User: The target is a carrier domain-containing protein from Chloroflexota.

Target sequence: MDRTKELTNFVESELAKGRKSNIKPDDDLLSEGIIDSLGILQLVSFIEEKFNIQVDDEDVVLENFQSIASLNNFLSAK

Starting nanobody, numbered sequentially along the chain: QVQLVESGGGLVQAGGSLRLSCAASGSISRFGVMGWYRQAPGKQRELVAAISGSGLTLYADSVKGRFTLSRDNAKNTVYLQMNSLKPEDTAVYYCNVIRDVEYWGQGTQVTVSS

Computed backbone of the complex, before any changes:
């Protein structure tokens, strides 16, 4: 299931809050400061509520949260 | 709207412990990220700890191993157990809930004497 649009909308509206728009799937969310550790927790909360997918502590790694594309791939494997 | 009530602050000697509580009231389908910030005089407010609805936690480096954040979803309450307190932990501690918007408590004073 492709969740790229929903993830992008959440990151732009709730985490970036207008500071960054037109986020592309491969944009590096972490190194550009678009999300930080608290933002990851907010994103996890959104994912669990919106998609009914449990995100465990061991899933919270750079590879999974580095970009919208990486996150979408991780969620598709769940 | 969500309303937040903090409690448990006070004066304690260095090395001591305190337990802060934050009860959330109001209508929310699930708690967003709940947590604690603190602000010492002359300093900017900083994140201390945060917890997701499912219990995933985040701690500031300065408090790791000393503070434990837990969540009781049945009571809409989070608890911050603060052990091995240091004078540098002295601050007003604010409870915070973030879902669509941020909600803040009034703050509770923690004073750690040397």
């Amino acid at each position: 299931m492709d969740r790229t649009k929903e993830l992008t909308n959440f990151v732009e509206s709730e985490l970036a809050k207008g500071r960054k728009s037109n986020i592309k799937p491969d944009d590096d969310l972490l190194s550009e400061g678009i999300i930080d550790s608290l933002g990851i927790l907010q994103l996890v909360s959104f994912i669990e509520e919106k998609f009914n997918i449990q995100v465990d502590d061991e899933d919270v790694v750079l590879e999974n949260f580095q970009s919208i594309a990486s996150l979408n791939n991780f969620l598709s494997a769940k | 709207q969500v309303q937040l009530v903090e409690s448990g602050g006070g004066l304690v000697q260095a090395g001591g412990s305190l337990r802060l509580s934050c009860a959330a009231s109001g209508s929310i389908s699930r708690f967003g990220v709940m947590g604690w910030y603190r602000q010492a005089p002359g300093k900017q407010r900083e994140l201390v700890a945060a917890i997701s609805g499912s219990g995933l936690t985040l701690y500031a480096d300065s408090v790791k191993g000393r503070f434990t954040l837990s969540r009781d979803n049945a009571k809409n309450t989070v608890y911050l157990q603060m052990n091995s307190l240091k004078p540098e932990d002295t601050a007003v501690y604010y409870c915070n809930v973030i879902r669509d918007v941020e909600y803040w408590g009034q703050g509770t004073q923690v004073t750690v004497s040397s």

Structures and outcomes alike are computed predictions, with nothing measured in a lab.

Does the F31V mutant bind the target less well than the starting design?

Reply: Yes, it is predicted to bind less well. In the binder's CDR1, F31 only grazes target S45, while V31 rests against target E49. These contacts don't explain the decline. The starting design remains the current lead.

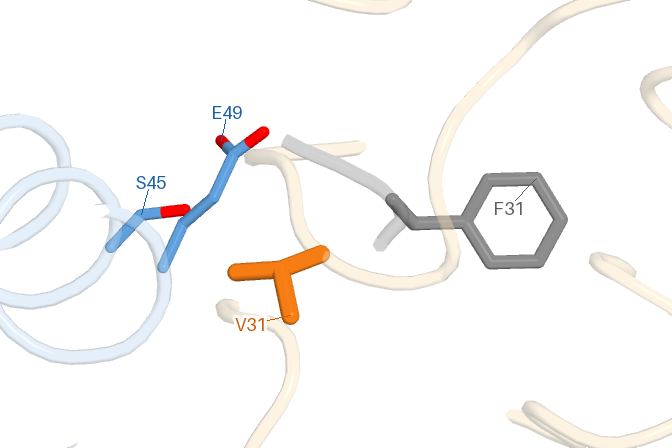
F31V beside target S45 and E49, with the old binder overlaid on the new pose, the old side chain gray, the new orange and target residues blue. Dashes in these pictures mark polar contacts in a single prediction; the discussion ignores those that don't recur across predictions.

User: Would you expect S52I, T57S and D100N together to help the binder engage the target?

Reply: Yes, they should help, and all three enter the current lead. In CDR2, S52 hardly reaches target L41, whereas I52 nestles against helix residues L41, V44 and S45. Binder position 57 makes no lasting contact either way. In CDR3, N100 removes a negative charge near target E14. Added hydrophobic contact and reduced repulsion may both contribute.

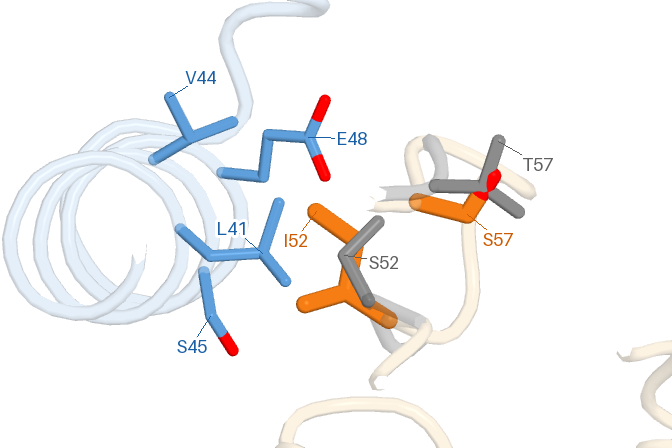
S52I and T57S with target L41, V44, S45 and E48.

User: What do V33I, I52R and L56F do to binding?

Reply: Decline, and a steep one, in the prediction. Binder V33, in CDR1, normally meets target L41 and Q42, while I52 and L56 share target L41 and V44. The mutant has no reliable pose. Bulk or charge may disrupt this hydrophobic cluster, but no single mutation can be blamed.

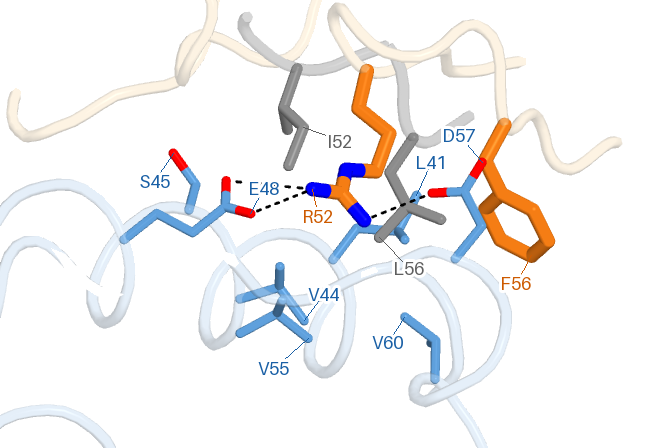
I52R and L56F with target L41, V44, S45, D57 and V60.

User: True or false: the mutant with I52V and I98V binds less tightly than the current lead.

Reply: True, its predicted binding is weaker. Binder V52 keeps target L41 but loses V44 and S45. In CDR3, I98 lies against target L38 and Q42, while V98 merely brushes Q42. Each valine is a carbon smaller and apparently lacks reach, though their effects aren't separated.

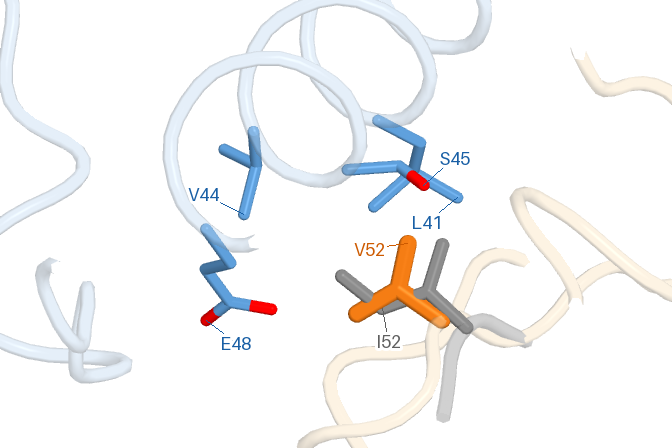
I52V with target L41, V44, S45 and E48.

User: Compared with the current lead, do F31H and L56Y improve binding?

Reply: No, predicted binding falls sharply, with no dependable pose. In the current lead, F31 makes a backbone hydrogen bond to target S45 and leans on E49. Binder L56 sits among target L41, V44, D57 and V60, a largely nonpolar spot that may not fit tyrosine, although histidine could also contribute.

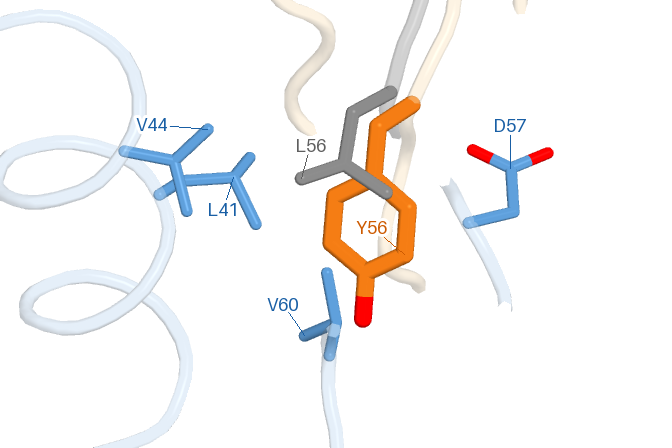
L56Y with target L41, V44, D57 and V60.

User: Does A50V make the association less stable?

Reply: Yes, much less stable in the model. Either residue at this CDR2 position only skims target L38 and L41, but binder V33 now loses target L41, and binder I98 loses target Q42. The branched side chain may nudge its neighbours out of place.

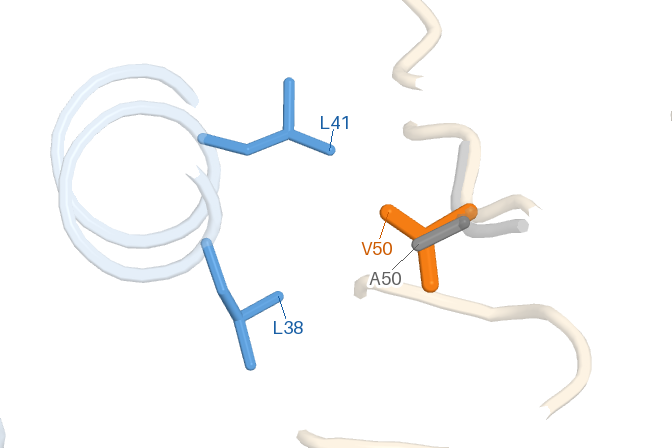
A50V with target L38 and L41.

User: Does the F31N mutant bind less well than the current lead?

Reply: No, it is predicted to bind about as well. Binder N31 preserves the backbone hydrogen bond to target S45 and the contact with E49, so the aromatic ring seems dispensable. The current lead keeps F31.

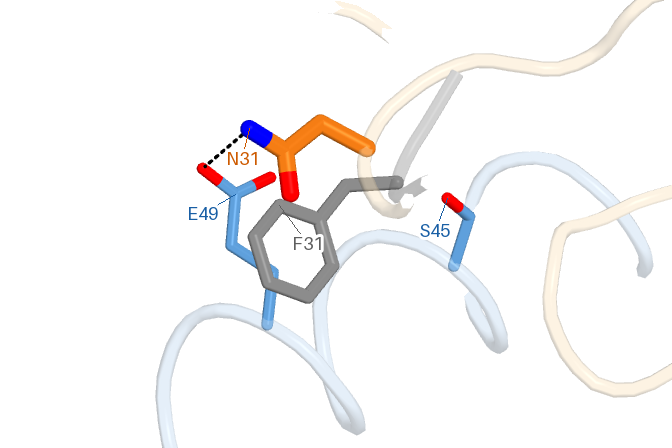
F31N with target S45 and E49.

User: Would you expect I52R alone to help engagement?

Reply: No, it should hinder engagement severely. Binder I52's fit against target L41, V44 and S45 gives way to an uncertain pose. A long, charged arginine probably suits this mostly nonpolar patch poorly, which could also account for the earlier triple mutant containing it.

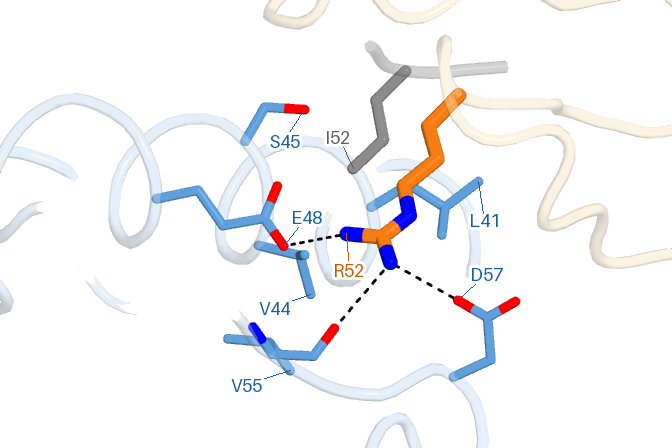
I52R with target L41, V44, S45 and E48.

User: What verdict describes the binding consequence of G32T?

Reply: Decline, predicted to be large. Both residues at this CDR1 position lightly touch target S45, and binder F31 even gains contact with target E48, so the contacts offer no explanation. The loop may need glycine's small size or backbone freedom.

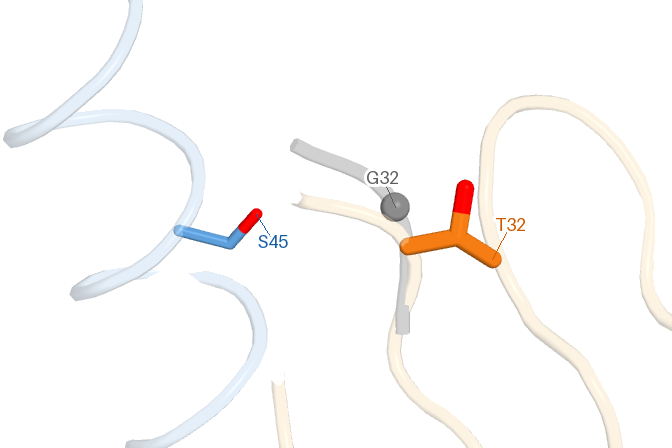
G32T with target S45.

User: True or false: combining L56W, S57G and L58I loosens binding.

Reply: True, modelled binding is far weaker. In the current lead's CDR2, L58 lies against target S37 and L41, and L56 also meets L41. The mutant cannot be placed with confidence. Tryptophan's bulk, glycine's flexibility or isoleucine's branching near the backbone could each disturb that fit.

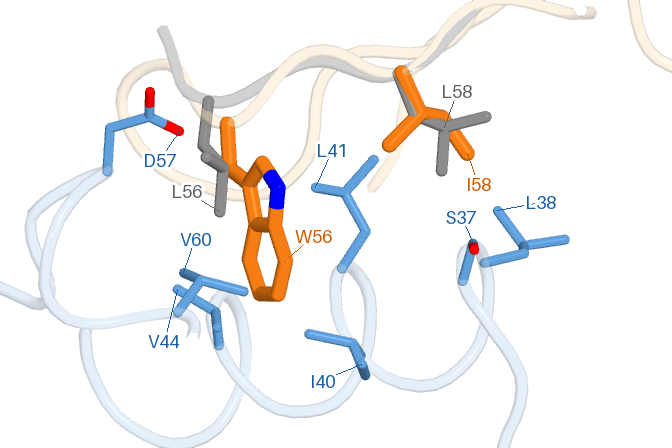
L56W and L58I overlaid on the earlier pose, with target S37, L38, L41, V44 and V60.

User: Do G32L, S54R and S57I improve binding over the current lead?

Reply: No, computed binding drops greatly, and no trustworthy pose emerges. Leucine may crowd the spot where binder G32 approaches target S45. Arginine replaces CDR2's S54, which hydrogen-bonds to target E48, and may be too long despite its complementary charge. Binder S57 has no steady contact to lose. The individual effects remain unresolved.

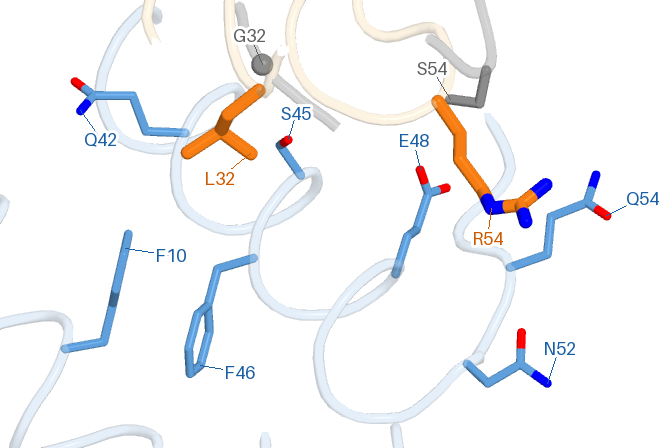
S54R and G32L overlaid on the earlier pose, with target Q42, S45, F46 and E48.

User: Do I52L and S54N destabilize the association?

Reply: Yes, the predicted association is far less stable, and its geometry is uncertain. Leucine matches isoleucine in size but branches differently, so it may fit target L41, V44 and S45 less well. Equally, asparagine may not reproduce serine's hydrogen bond to target E48.

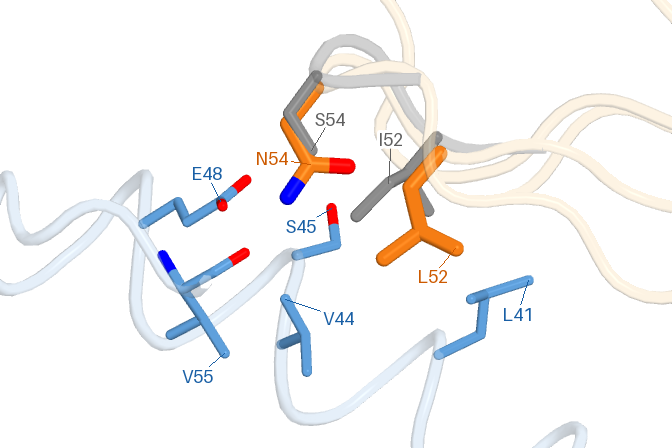
I52L and S54N overlaid on the earlier pose, with target L41, V44, S45 and E48.

User: Does the single L56Y mutant bind less well than the current lead?

Reply: Yes, far less well by prediction, with no convincing pose. Tyrosine therefore does harm without F31H. Its rigid ring and hydroxyl probably cannot settle where leucine sits, among target L41, V44, D57 and V60.

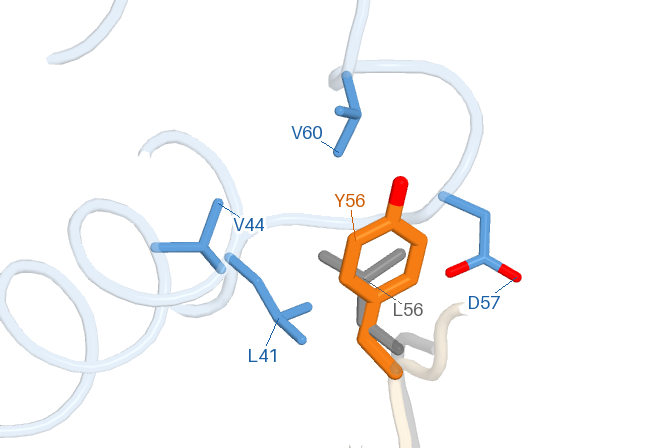
L56Y with target L41, V44, D57 and V60.

User: Would you expect I52L, S54V and L56I to help engagement?

Reply: No, they should hinder it greatly, and the pose is left unresolved. Valine lacks the hydroxyl that binder S54 offers target E48, while the other mutations reshape the side chains meeting target L41 and V44. Hydrophobicity alone seems insufficient here, though the cause isn't isolated.

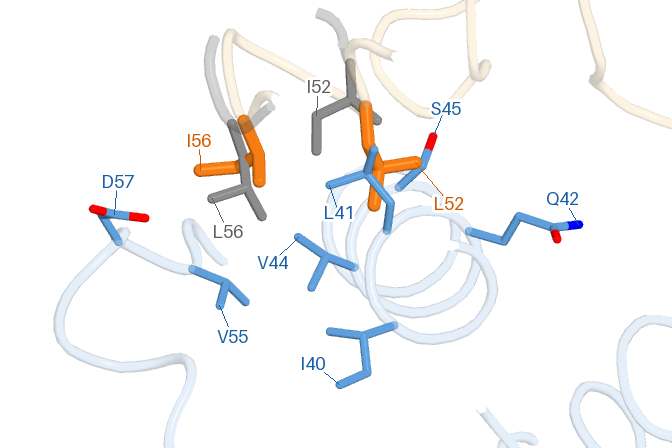
L56I and I52L overlaid on the earlier pose, with target L41, V44, S45 and D57.

User: Sum up the effect of G53R with R99K on binding.

Reply: Improvement, as predicted by the model, and both join the current lead. Binder position 53, in CDR2, has no persistent target contact before or after. In CDR3, R99's salt bridge with target E49 becomes a glancing touch from K99. The contacts don't account for the gain, and neither mutation can be credited alone.

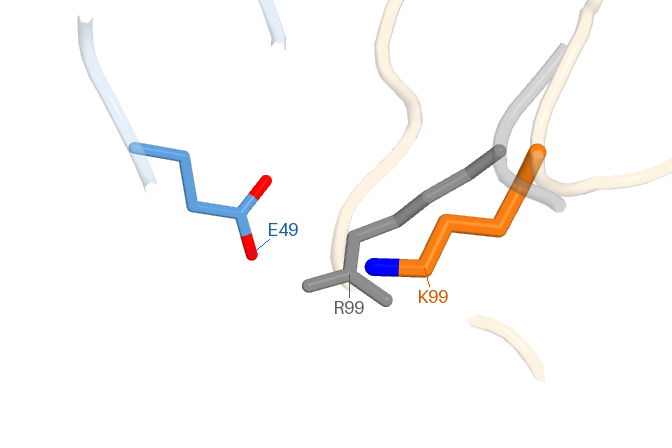
R99K with target E49.

User: True or false: the G32P, I52S and N100S mutant binds less tightly than the current lead.

Reply: True, it is expected to bind far less tightly, and it finds no reliable pose. Serine at binder position 52 removes the hydrophobic bulk facing target L41, V44 and S45, and proline may distort CDR1 near S45. Binder N100 has only faint contact with target E14 and K17 to lose. Each mutation's share is unknown.

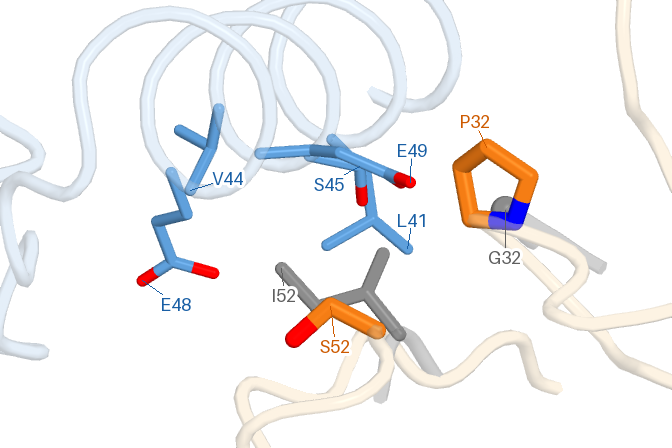
I52S and G32P with target L41, V44, S45, E48 and E49.

User: Against the current lead, does S29V improve binding?

Reply: Yes, predicted binding improves, and V29 is carried forward. Neither residue holds a target contact, so the effect is probably indirect, perhaps through the shape of CDR1. Nearby, binder F31 gains a backbone hydrogen bond to target S45 and contacts with E48 and E49, while binder S54 loses its hydrogen bond to E48.

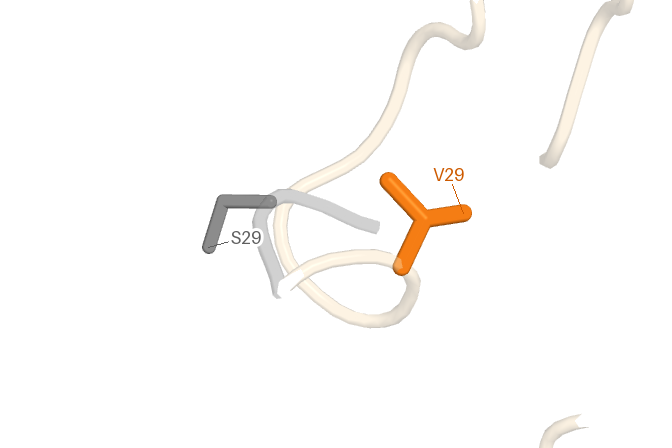
S29V with the old binder overlaid on the new pose and no target residue close enough to draw.

User: Do F31N, L56K and N100K make the association less stable?

Reply: Yes, it is computed to be far less stable. Binder N31 keeps the backbone bond to target S45 and hydrogen-bonds to E49, but loses E48. Binder K100 rests on target E14. Binder K56 retains target V44 and V60, forms a salt bridge with E48 and bonds to V55's backbone, but leaves L41 and D57.

Binder S54 regains its bond to target E48, yet binder V33 and L58 also lose target L41. The new polar contacts apparently cannot replace the hydrophobic cover around L41, although no mutation is isolated here.

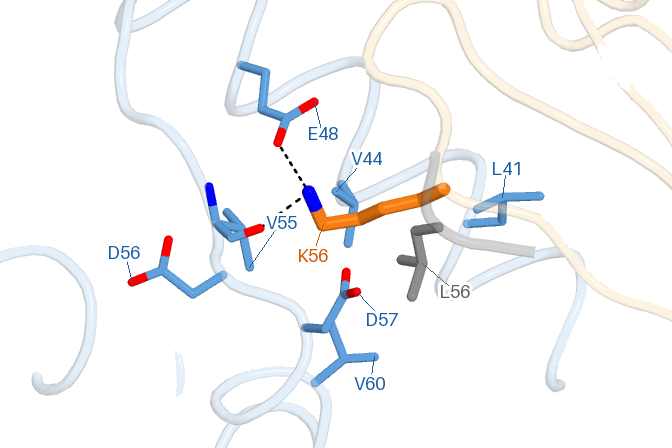
L56K with target L41, V44, E48, V55 and V60.

User: Which design is best overall, and what does this target want from a binder?

Reply: The best carries S29V, S52I, G53R, T57S, R99K and D100N. It has a confidently modelled interface and is predicted to bind far better than the starting design.

Its sequence: QVQLVESGGGLVQAGGSLRLSCAASGSIVRFGVMGWYRQAPGKQRELVAAIIRSGLSLYADSVKGRFTLSRDNAKNTVYLQMNSLKPEDTAVYYCNVIKNVEYWGQGTQVTVSS

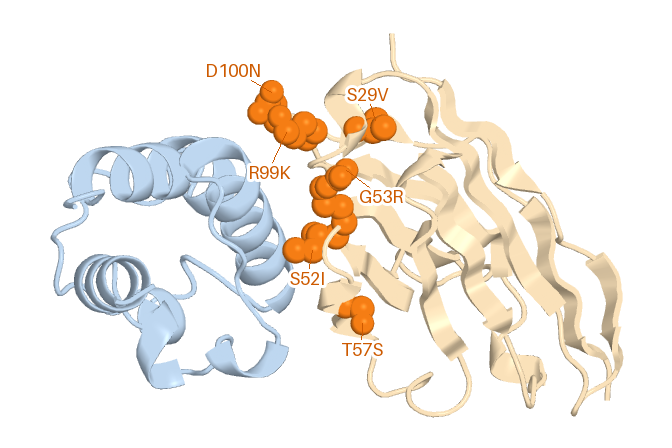
The final complex, with the target pale blue, the binder pale orange and side chains that differ from the start as orange spheres.

The predictions favor a closely fitted aliphatic cluster around target L41. Binder V33, I52, L56 and L58 all meet it, with I52 extending to target V44 and S45, and L56 to target V44, D57 and V60. Binder I98 covers target L38 and Q42.

At the edge, they favor a backbone hydrogen bond from binder position 31 to target S45, which phenylalanine or asparagine supports. The best design also has K99 in a salt bridge with target E49, a neutral residue near target E14, and valine at position 29, away from direct contact.

They disfavor enlarging binder A50 to valine or G32 to threonine, arginine at 52, tyrosine at 56, and shortening I52 and I98 together. They also argue against adding polar contacts at the expense of the fit around target L41.